# A Helical Minibinder on the C-Terminal Domain of Not1

Our starting design is a 64-residue minibinder whose three helices lie against a largely helical target, a eukaryotic protein containing the C-terminal domain of the CCR4-Not complex component Not1. The structures and effects we discuss are computed predictions, plausible but never measured.

Target: MHWRYLFLNAIANQLRYPNSHTHYFSCTMLYLFAEANTEAIQEQITRVLLERLIVNRPHPWGLLITFIELIKNPAFKFWNHEFVHCAPEIEKLFQSVAQCCMGQKQAQQVMEGSGAS

Starting design: SSPSEEEKRALAVAVLSLLLRLINSGGGISSEEIVEELKKNFSEEQISIAFEYIFRAMFRRRRQ

Here is the predicted structure of the unmutated complex.
């Protein structure tokens, strides 16, 4: 357990500060998630990725790209894992997202709230 | 100065809404392209605040 956490953090650290091996480390992290035999390992990978994402240091884009691939690719079934869908605050968050996206008329409000343009 | 918890939650909802729309749109959009779309709509700080909220929602012990 302890050595796995240190290893995962070392990989995630390489994703935070992009270098010539960023793609390799991204693929390694995703491979470990896909090959994990327990949700405890998958949860630890997710925690390590998100812990590093929330440190407001410059250029976390390698971490973000890796996390986005994890939630985007249906092969990982990210949202179906117990540590994700059994978190009650996550369920409330997704209920709010569904309400935000439910009617077509609120799409303008979401784009306006983002303020990008 | 510092955003309230309600403002952080609203930002997390906005970021997740865009994310899920892009993921569900199909057409083979890459993770890099999704990140570029997020950067067009949100600052780096806003993205960090949103993912901090998501992290706390996923892993936080009950507080209240």
């Amino acid at each position: 357990m302890h050595w796995r956490y240190l290893f995962l953090n070392a990989i995630a650290n390489q994703l935070r500060y992009p270098n010539s091996h960023t793609h390799y480390f991204s693929c390694t992290m995703l491979y470990l998630f896909a090959e994990a035999n327990t949700e405890a390992i998958q949860e630890q990978i997710t925690r390590v990725l998100l812990e590093r994402l929330i440190v407001n240091r410059p250029h976390p884009w390698g971490l973000l790209i890796t996390f986005i691939e994890l939630i985007k690719n249906p092969a990982f079934k990210f949202w179906n894992h117990e540590f994700v869908h059994c978190a009650p605050e996550i369920e409330k968050l997704f209920q709010s997202v569904a309400q935000c996206c439910m009617g077509q008329k609120q799409a303008q409000q979401v784009m306006e709230g983002s303020g990008a343009s | 100065s510092s955003p309230s918890e309600e403002e952080k939650r609203a930002l997390a909802v906005a970021v997740l809404s865009l994310l899920l729309r892009l993921i569900n749109s199909g057409g083979g959009i890459s993770s890099e392209e999704i990140v570029e779309e997020l950067k067009k709509n949100f600052s780096e700080e806003q993205i960090s605040i949103a993912f901090e909220y998501i992290f706390r929602a996923m892993f936080r012990r009950r507080r209240q």

Helix 1 runs past the target's Leu93 and Val97, and helix 2 covers its Leu64, Ile65 and Ile68. Helix 3 stretches from target Trp61 past target Ile54 to target Phe83. Residues belong to the binder unless we call them the target's.

## Along helix 3

We begin with Phe55→Tyr and Ala57→Leu. Phe55 rests on target Leu50, Glu51 and Ile54, and Ala57 on target Glu89 and Ile90. The pair is computed to be favorable and becomes the running best. Tyrosine keeps the ring's contacts and adds a hydrogen bond to target Glu51, while leucine extends to target Leu93. Either addition could explain the improvement.

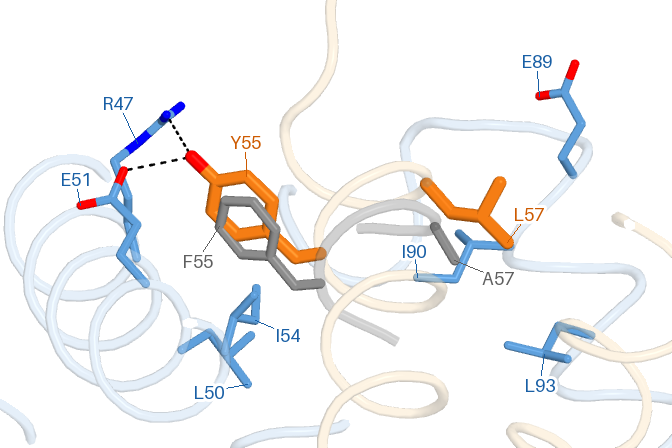
Phe55→Tyr and Ala57→Leu near target Glu51, Ile54, Ile90 and Leu93, with old side chains gray, new ones orange and target residues blue. Here and below, any dashes link polar atoms that lie close in one sampled model; some don't hold up in repeat predictions, and the text doesn't count them.

Next come Glu32→Arg, against target Ile65, and Ser48→Ile, where serine only grazes target Leu53, Ile54 and His59. We get a predicted gain, and both substitutions join the running best. Arg32 keeps the same partner, Ile48 makes only light contact, and nearby Glu45 gains a salt bridge to target Arg57. That bridge, or the added nonpolar surface, may contribute.

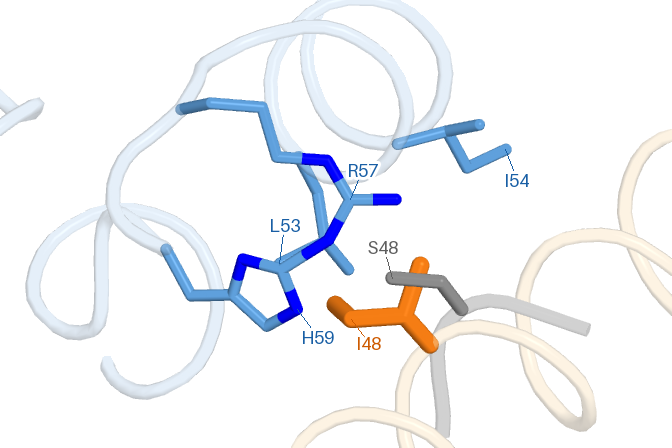
Ser48→Ile beside target Leu53, Ile54, Arg57 and His59.

Now take Ser17→Glu with Tyr55→Asp. Ser17 brushes target Val97 and Cys100, while Tyr55 lies across target Arg47, Leu50, Glu51 and Ile54. The predicted loss is large, and the binder can no longer be placed reliably. Plausibly, aspartate both uncovers nonpolar surface and repels target Glu51, though Glu17 may also hurt.

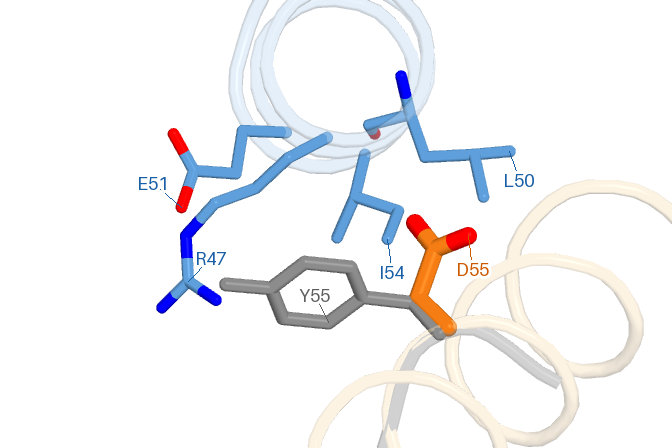
Tyr55→Asp, overlaid on the earlier design's pose, with target Arg47, Leu50, Glu51 and Ile54.

Glu45→Asn changes the partner of target Arg57, and Phe59→Ile changes a ring seated among target Glu43, Thr46, Arg47 and Phe83. This design is predicted to bind more weakly. Asn45 finds no lasting contact and Ile59 hardly reaches target Arg47, so both the missing bridge and the emptied site are likely causes.

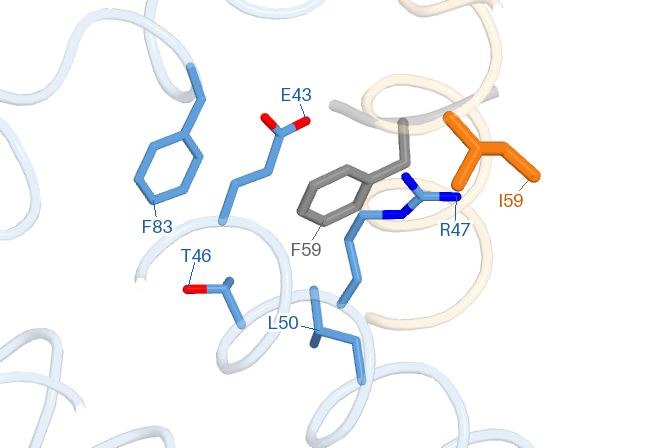
Phe59→Ile among target Glu43, Thr46, Arg47 and Phe83.

What about Glu44→Ser and Met58→Thr? Glu44 leans on target Trp61, and Met58 reaches target Phe83 and Val84. The predicted effect is negative. Serine has no stable partner, and threonine merely skims target Phe83 and Ile90, probably being too short to stand in for methionine.

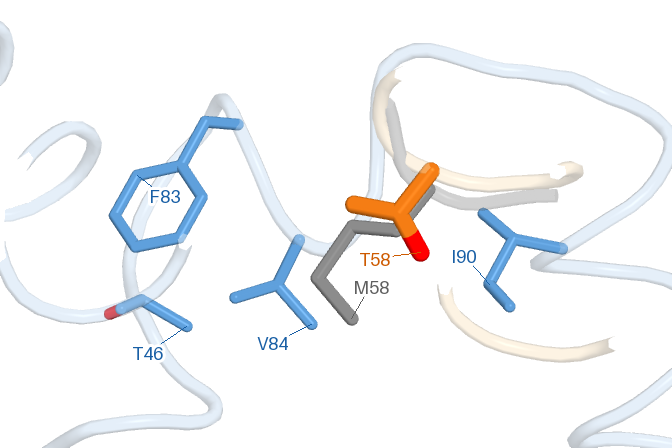
Met58→Thr near target Phe83, Val84 and Ile90.

## Around target Trp61, Ile68 and Lys72

Ile23→Val and Ile34→Arg alter two residues flanking target Lys72; Ile23 also meets target Ile71, and Ile34 target Ile68. The combination is computed to be strongly unfavorable. Valine loses target Ile71, arginine brings positive charge near the lysine, and the hydrogen bond from Ile29's backbone to that lysine disappears. Repulsion and looser packing are reasonable suspects.

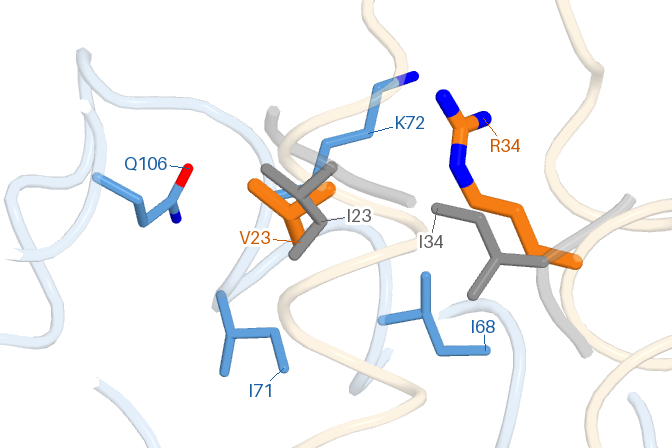
Ile23→Val and Ile34→Arg around target Ile68, Ile71 and Lys72.

Consider Glu44→Met, at target Trp61, with Glu52→Asp, at target Ile54. Predicted binding is essentially unchanged, and the running best stays. Methionine shifts to target Leu64 and aspartate keeps its predecessor's contact, which suggests an even trade.

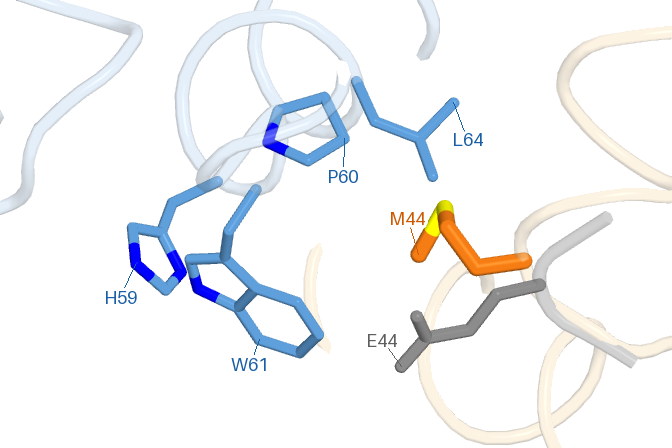
Glu44→Met with target His59, Pro60, Trp61 and Leu64.

Another design combines Ile34→Trp, against target Ile68 and Lys72, with Glu52→Met, against target Ile54. Here we see a large predicted loss. Both new residues keep those partners, but Leu19 and Ile23 lose target Ile71, and Glu45 loses its salt bridge. Perhaps the bulky indole displaces its neighbors.

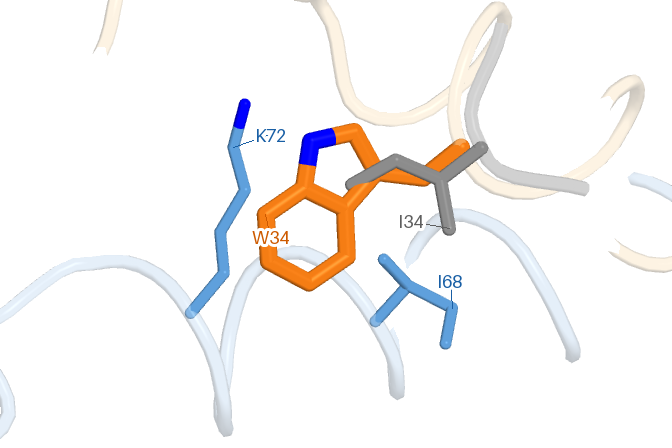
Ile34→Trp beside target Ile68 and Lys72.

In Ala12→Ile with Glu44→Leu, the original alanine is just within reach of target Leu93, and the glutamate lies on target Trp61. The predicted effect is neutral, and neither substitution is kept. Leu44 meets target Pro60 and Trp61, while Ile12 stays marginal. Arg9 loses its hydrogen bonds to target Lys92 and Ser96, possibly offsetting the new packing.

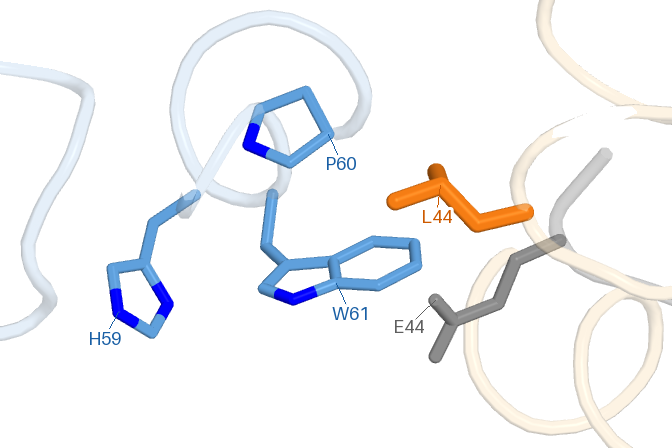
Glu44→Leu near target His59, Pro60 and Trp61.

On helix 2, we have Ile34→Glu and Val35→Ala. Ile34 contacts target Ile68 and Lys72, and Val35 target Leu64 and Ile65. The design is predicted to bind far more weakly. Glu34 does form a salt bridge with the lysine, while Ala35 trades target Ile65 for target Trp61. The bridge apparently cannot repay the cost of less nonpolar bulk and a charge against target Ile68.

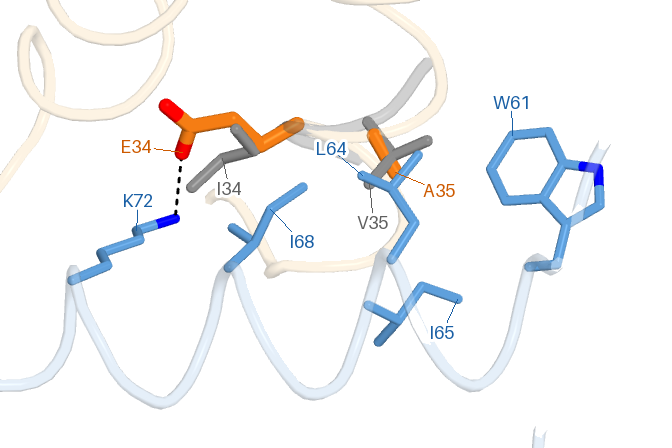
Ile34→Glu and Val35→Ala with target Trp61, Leu64, Ile65, Ile68 and Lys72.

## The C-terminal half of helix 3

We turn to Glu52→Met, on target Ile54, and Phe59→Glu, in the site lined by target Glu43, Thr46, Arg47 and Phe83. The predicted effect is strongly negative. Met52 holds its contact, but Glu59 exchanges all the ring's packing for a salt bridge to target Arg47. Again, an ion pair seems a poor replacement for a fitted hydrophobic group.

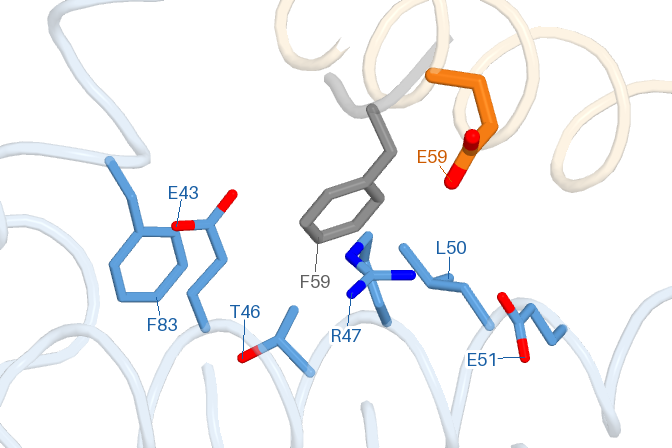
Phe59→Glu among target Glu43, Thr46, Arg47 and Phe83.

Phe51→Leu arrives with Met58→Glu. Phe51 spans target Leu53, Leu64 and Phe67, and Met58 touches target Phe83 and Val84. A large predicted loss follows. Leu51 retains only target Leu53, and Glu58 only target Val84. Reduced reach and a carboxylate in nonpolar surroundings could each be costly.

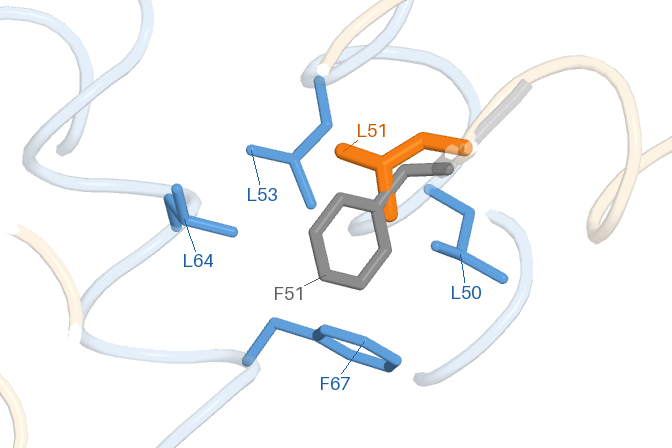
Phe51→Leu with target Leu50, Leu53, Leu64 and Phe67.

Met58→Glu appears again at that site, now with Ile34→Ala, next to target Ile68 and Lys72. This pairing is computed to be highly unfavorable. Alanine scarcely reaches target Ile68, Glu58 lies against target Val84 and Ile90, and Phe59 loses target Phe83. Both hydrophobic patches probably suffer.

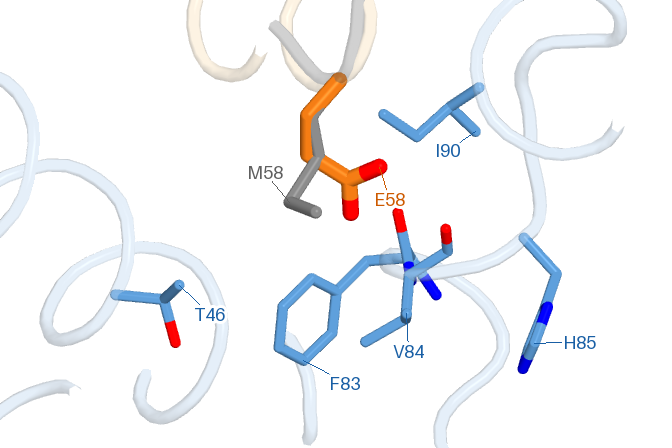
Met58→Glu near target Phe83, Val84 and Ile90.

Now we pair Glu52→Asp, at target Ile54, with Leu57→Phe, where leucine meets target Glu89, Ile90 and Leu93. The result is a predicted loss. Aspartate keeps its contact, but phenylalanine misses target Leu93. Since Asp52 appears earlier in a neutral design, the ring's shape is the likelier cause.

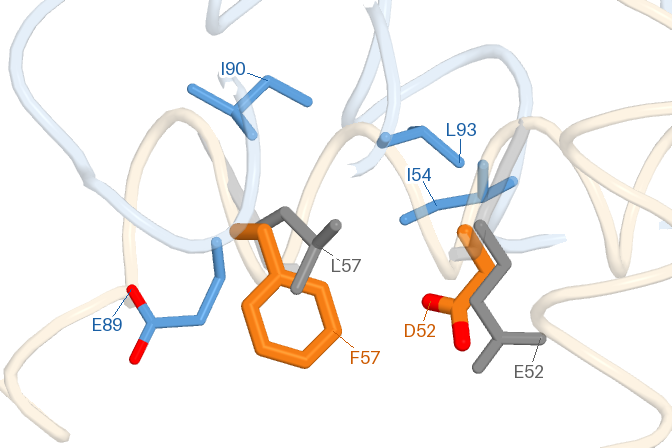
Leu57→Phe and Glu52→Asp with target Ile54, Glu89, Ile90 and Leu93.

## Helix 1 and its neighbors

Ile23→Glu changes a contact with target Ile71 and Lys72, while Ile47→Tyr changes one with target Trp61. Together they are predicted to make the design bind much more weakly. Glu23 only brushes target Lys72 and Pro74, forming no salt bridge, and Tyr47 moves to target Leu64. Lost nonpolar packing at either site may be responsible.

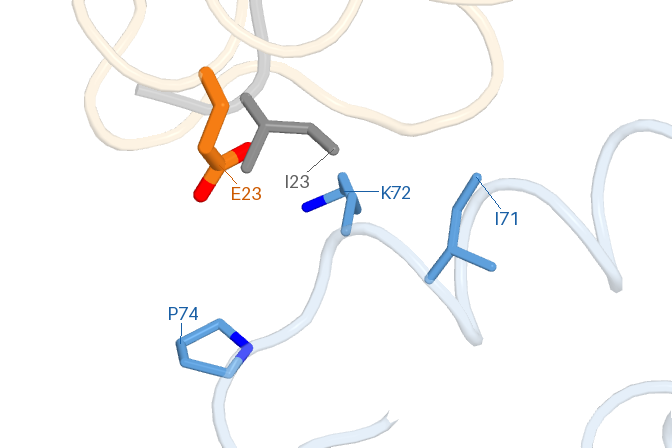
Ile23→Glu beside target Ile71, Lys72 and Pro74.

Within helix 1, take Val13→Ile and Leu19→Glu. Val13 sits on target Ser96, Val97 and Cys100, and Leu19 on target Ile68 and Ile71. The pair is computed to be unfavorable. Ile13 swaps target Cys100 for target Leu93, and both Glu19 and Ile23 lose target Ile71. A charge likely fits poorly beside these isoleucines.

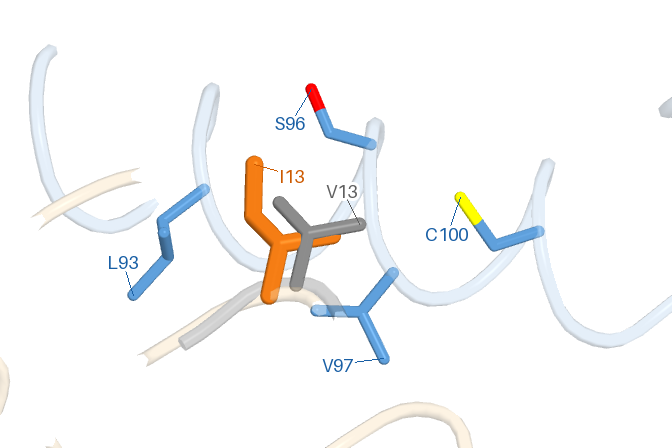
Val13→Ile with target Leu93, Ser96, Val97 and Cys100.

Leu19→Phe, facing the same target isoleucines, comes with Phe59→Tyr, among target Glu43, Thr46, Arg47 and Phe83. Their predicted effect is negative. Phe19 adds target Lys72, though Ile23 loses target Ile71. Tyr59 hydrogen-bonds to the backbone of target Glu43 but leaves target Thr46 and Phe83. Either larger side chain may disturb a close fit.

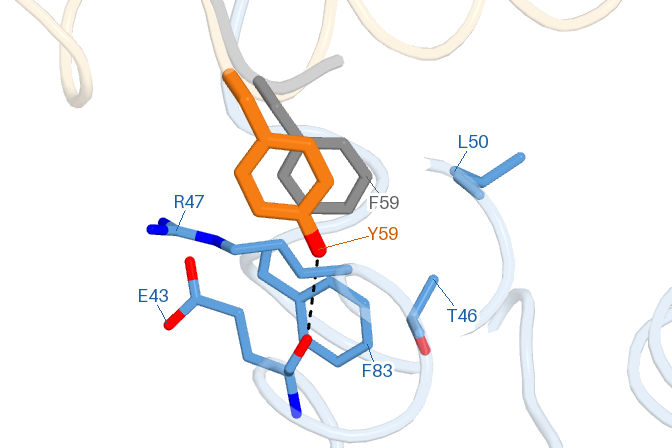
Phe59→Tyr among target Glu43, Thr46, Arg47 and Phe83.

How about Leu19→Ile, at target Ile68 and Ile71, with Glu44→Gly, at target Trp61? This design is predicted to bind more tightly and becomes the running best. Yet Ile19 keeps only target Ile68, Gly44 makes little contact, and Ile23 loses target Ile71. The contacts do not explain this result.

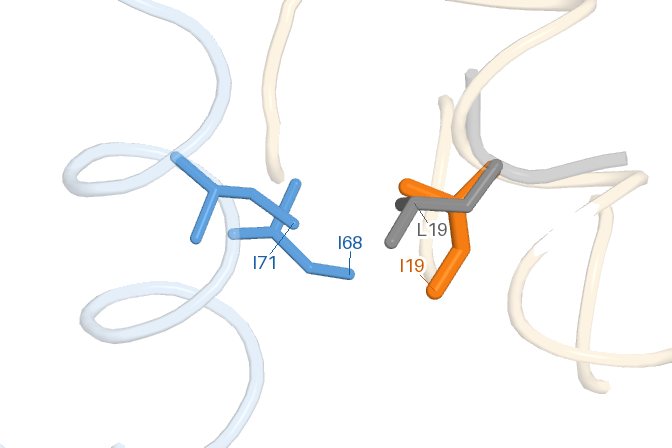
Leu19→Ile beside target Ile68 and Ile71.

On that background come Ile34→Glu and Glu52→Arg, replacing residues that touch target Ile68 and Ile54, respectively. They bring a large predicted loss. Arg52 keeps its partner and adds a hydrogen bond to its backbone. Glu34 forms a salt bridge to target Lys72 but leaves target Ile68, and Ile29's backbone hydrogen bond to the lysine breaks. Those losses probably outweigh the new polar contacts.

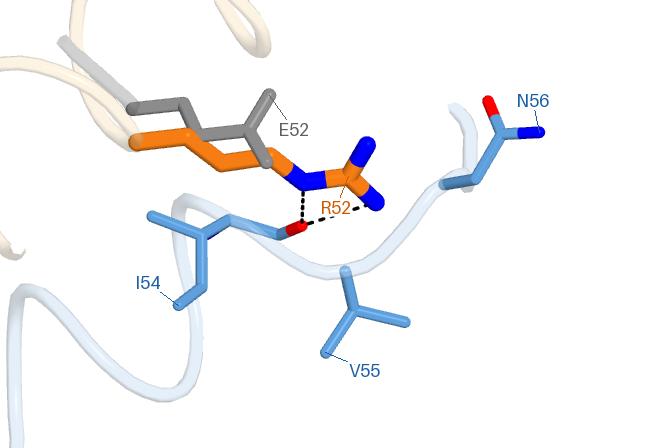
Glu52→Arg near target Ile54, Val55 and Asn56.

## The whole interface

The overall best design carries Leu19→Ile, Glu32→Arg, Glu44→Gly, Ser48→Ile, Phe55→Tyr and Ala57→Leu. It is predicted to bind far more tightly than the start, with a confidently modelled interface.

Final design: SSPSEEEKRALAVAVLSLILRLINSGGGISSREIVEELKKNFSGEQIIIAFEYIYRLMFRRRRQ

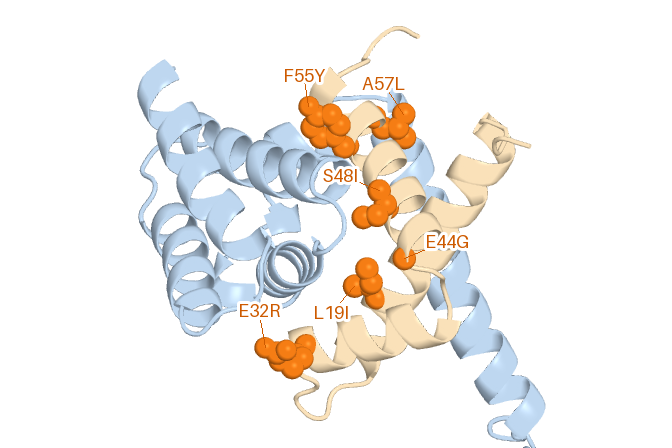
The final complex, with the target pale blue, the binder pale orange and side chains that differ from the start as orange spheres.

So what does this target want? Our substitutions all come in pairs, so single-position preferences are inferences, but the predictions favor closely fitted hydrophobic side chains. On helix 3, that means Phe51 across target Leu53, Leu64 and Phe67, Leu57 reaching target Leu93, and Met58 and Phe59 around target Phe83. Ile48 and Tyr55 cover target Ile54, with the tyrosine also hydrogen-bonding to target Glu51.

Around target Ile68 and Lys72, the predictions favor medium-sized aliphatic residues at 19, 23 and 34. Every design that replaces Ile34, whether with something larger, smaller or charged, shows a large predicted loss. Position 44 looks permissive and may need no side chain at all.

The predictions disfavor charges at 19, 23, 34, 55, 58 and 59, shorter side chains at 51, 58 and 59, and phenylalanine at 19 or 57. They favor keeping the polar contacts of Arg9, Ser31, Glu45 and the Ile29 backbone, and adding new ones only where the hydrophobic packing stays intact.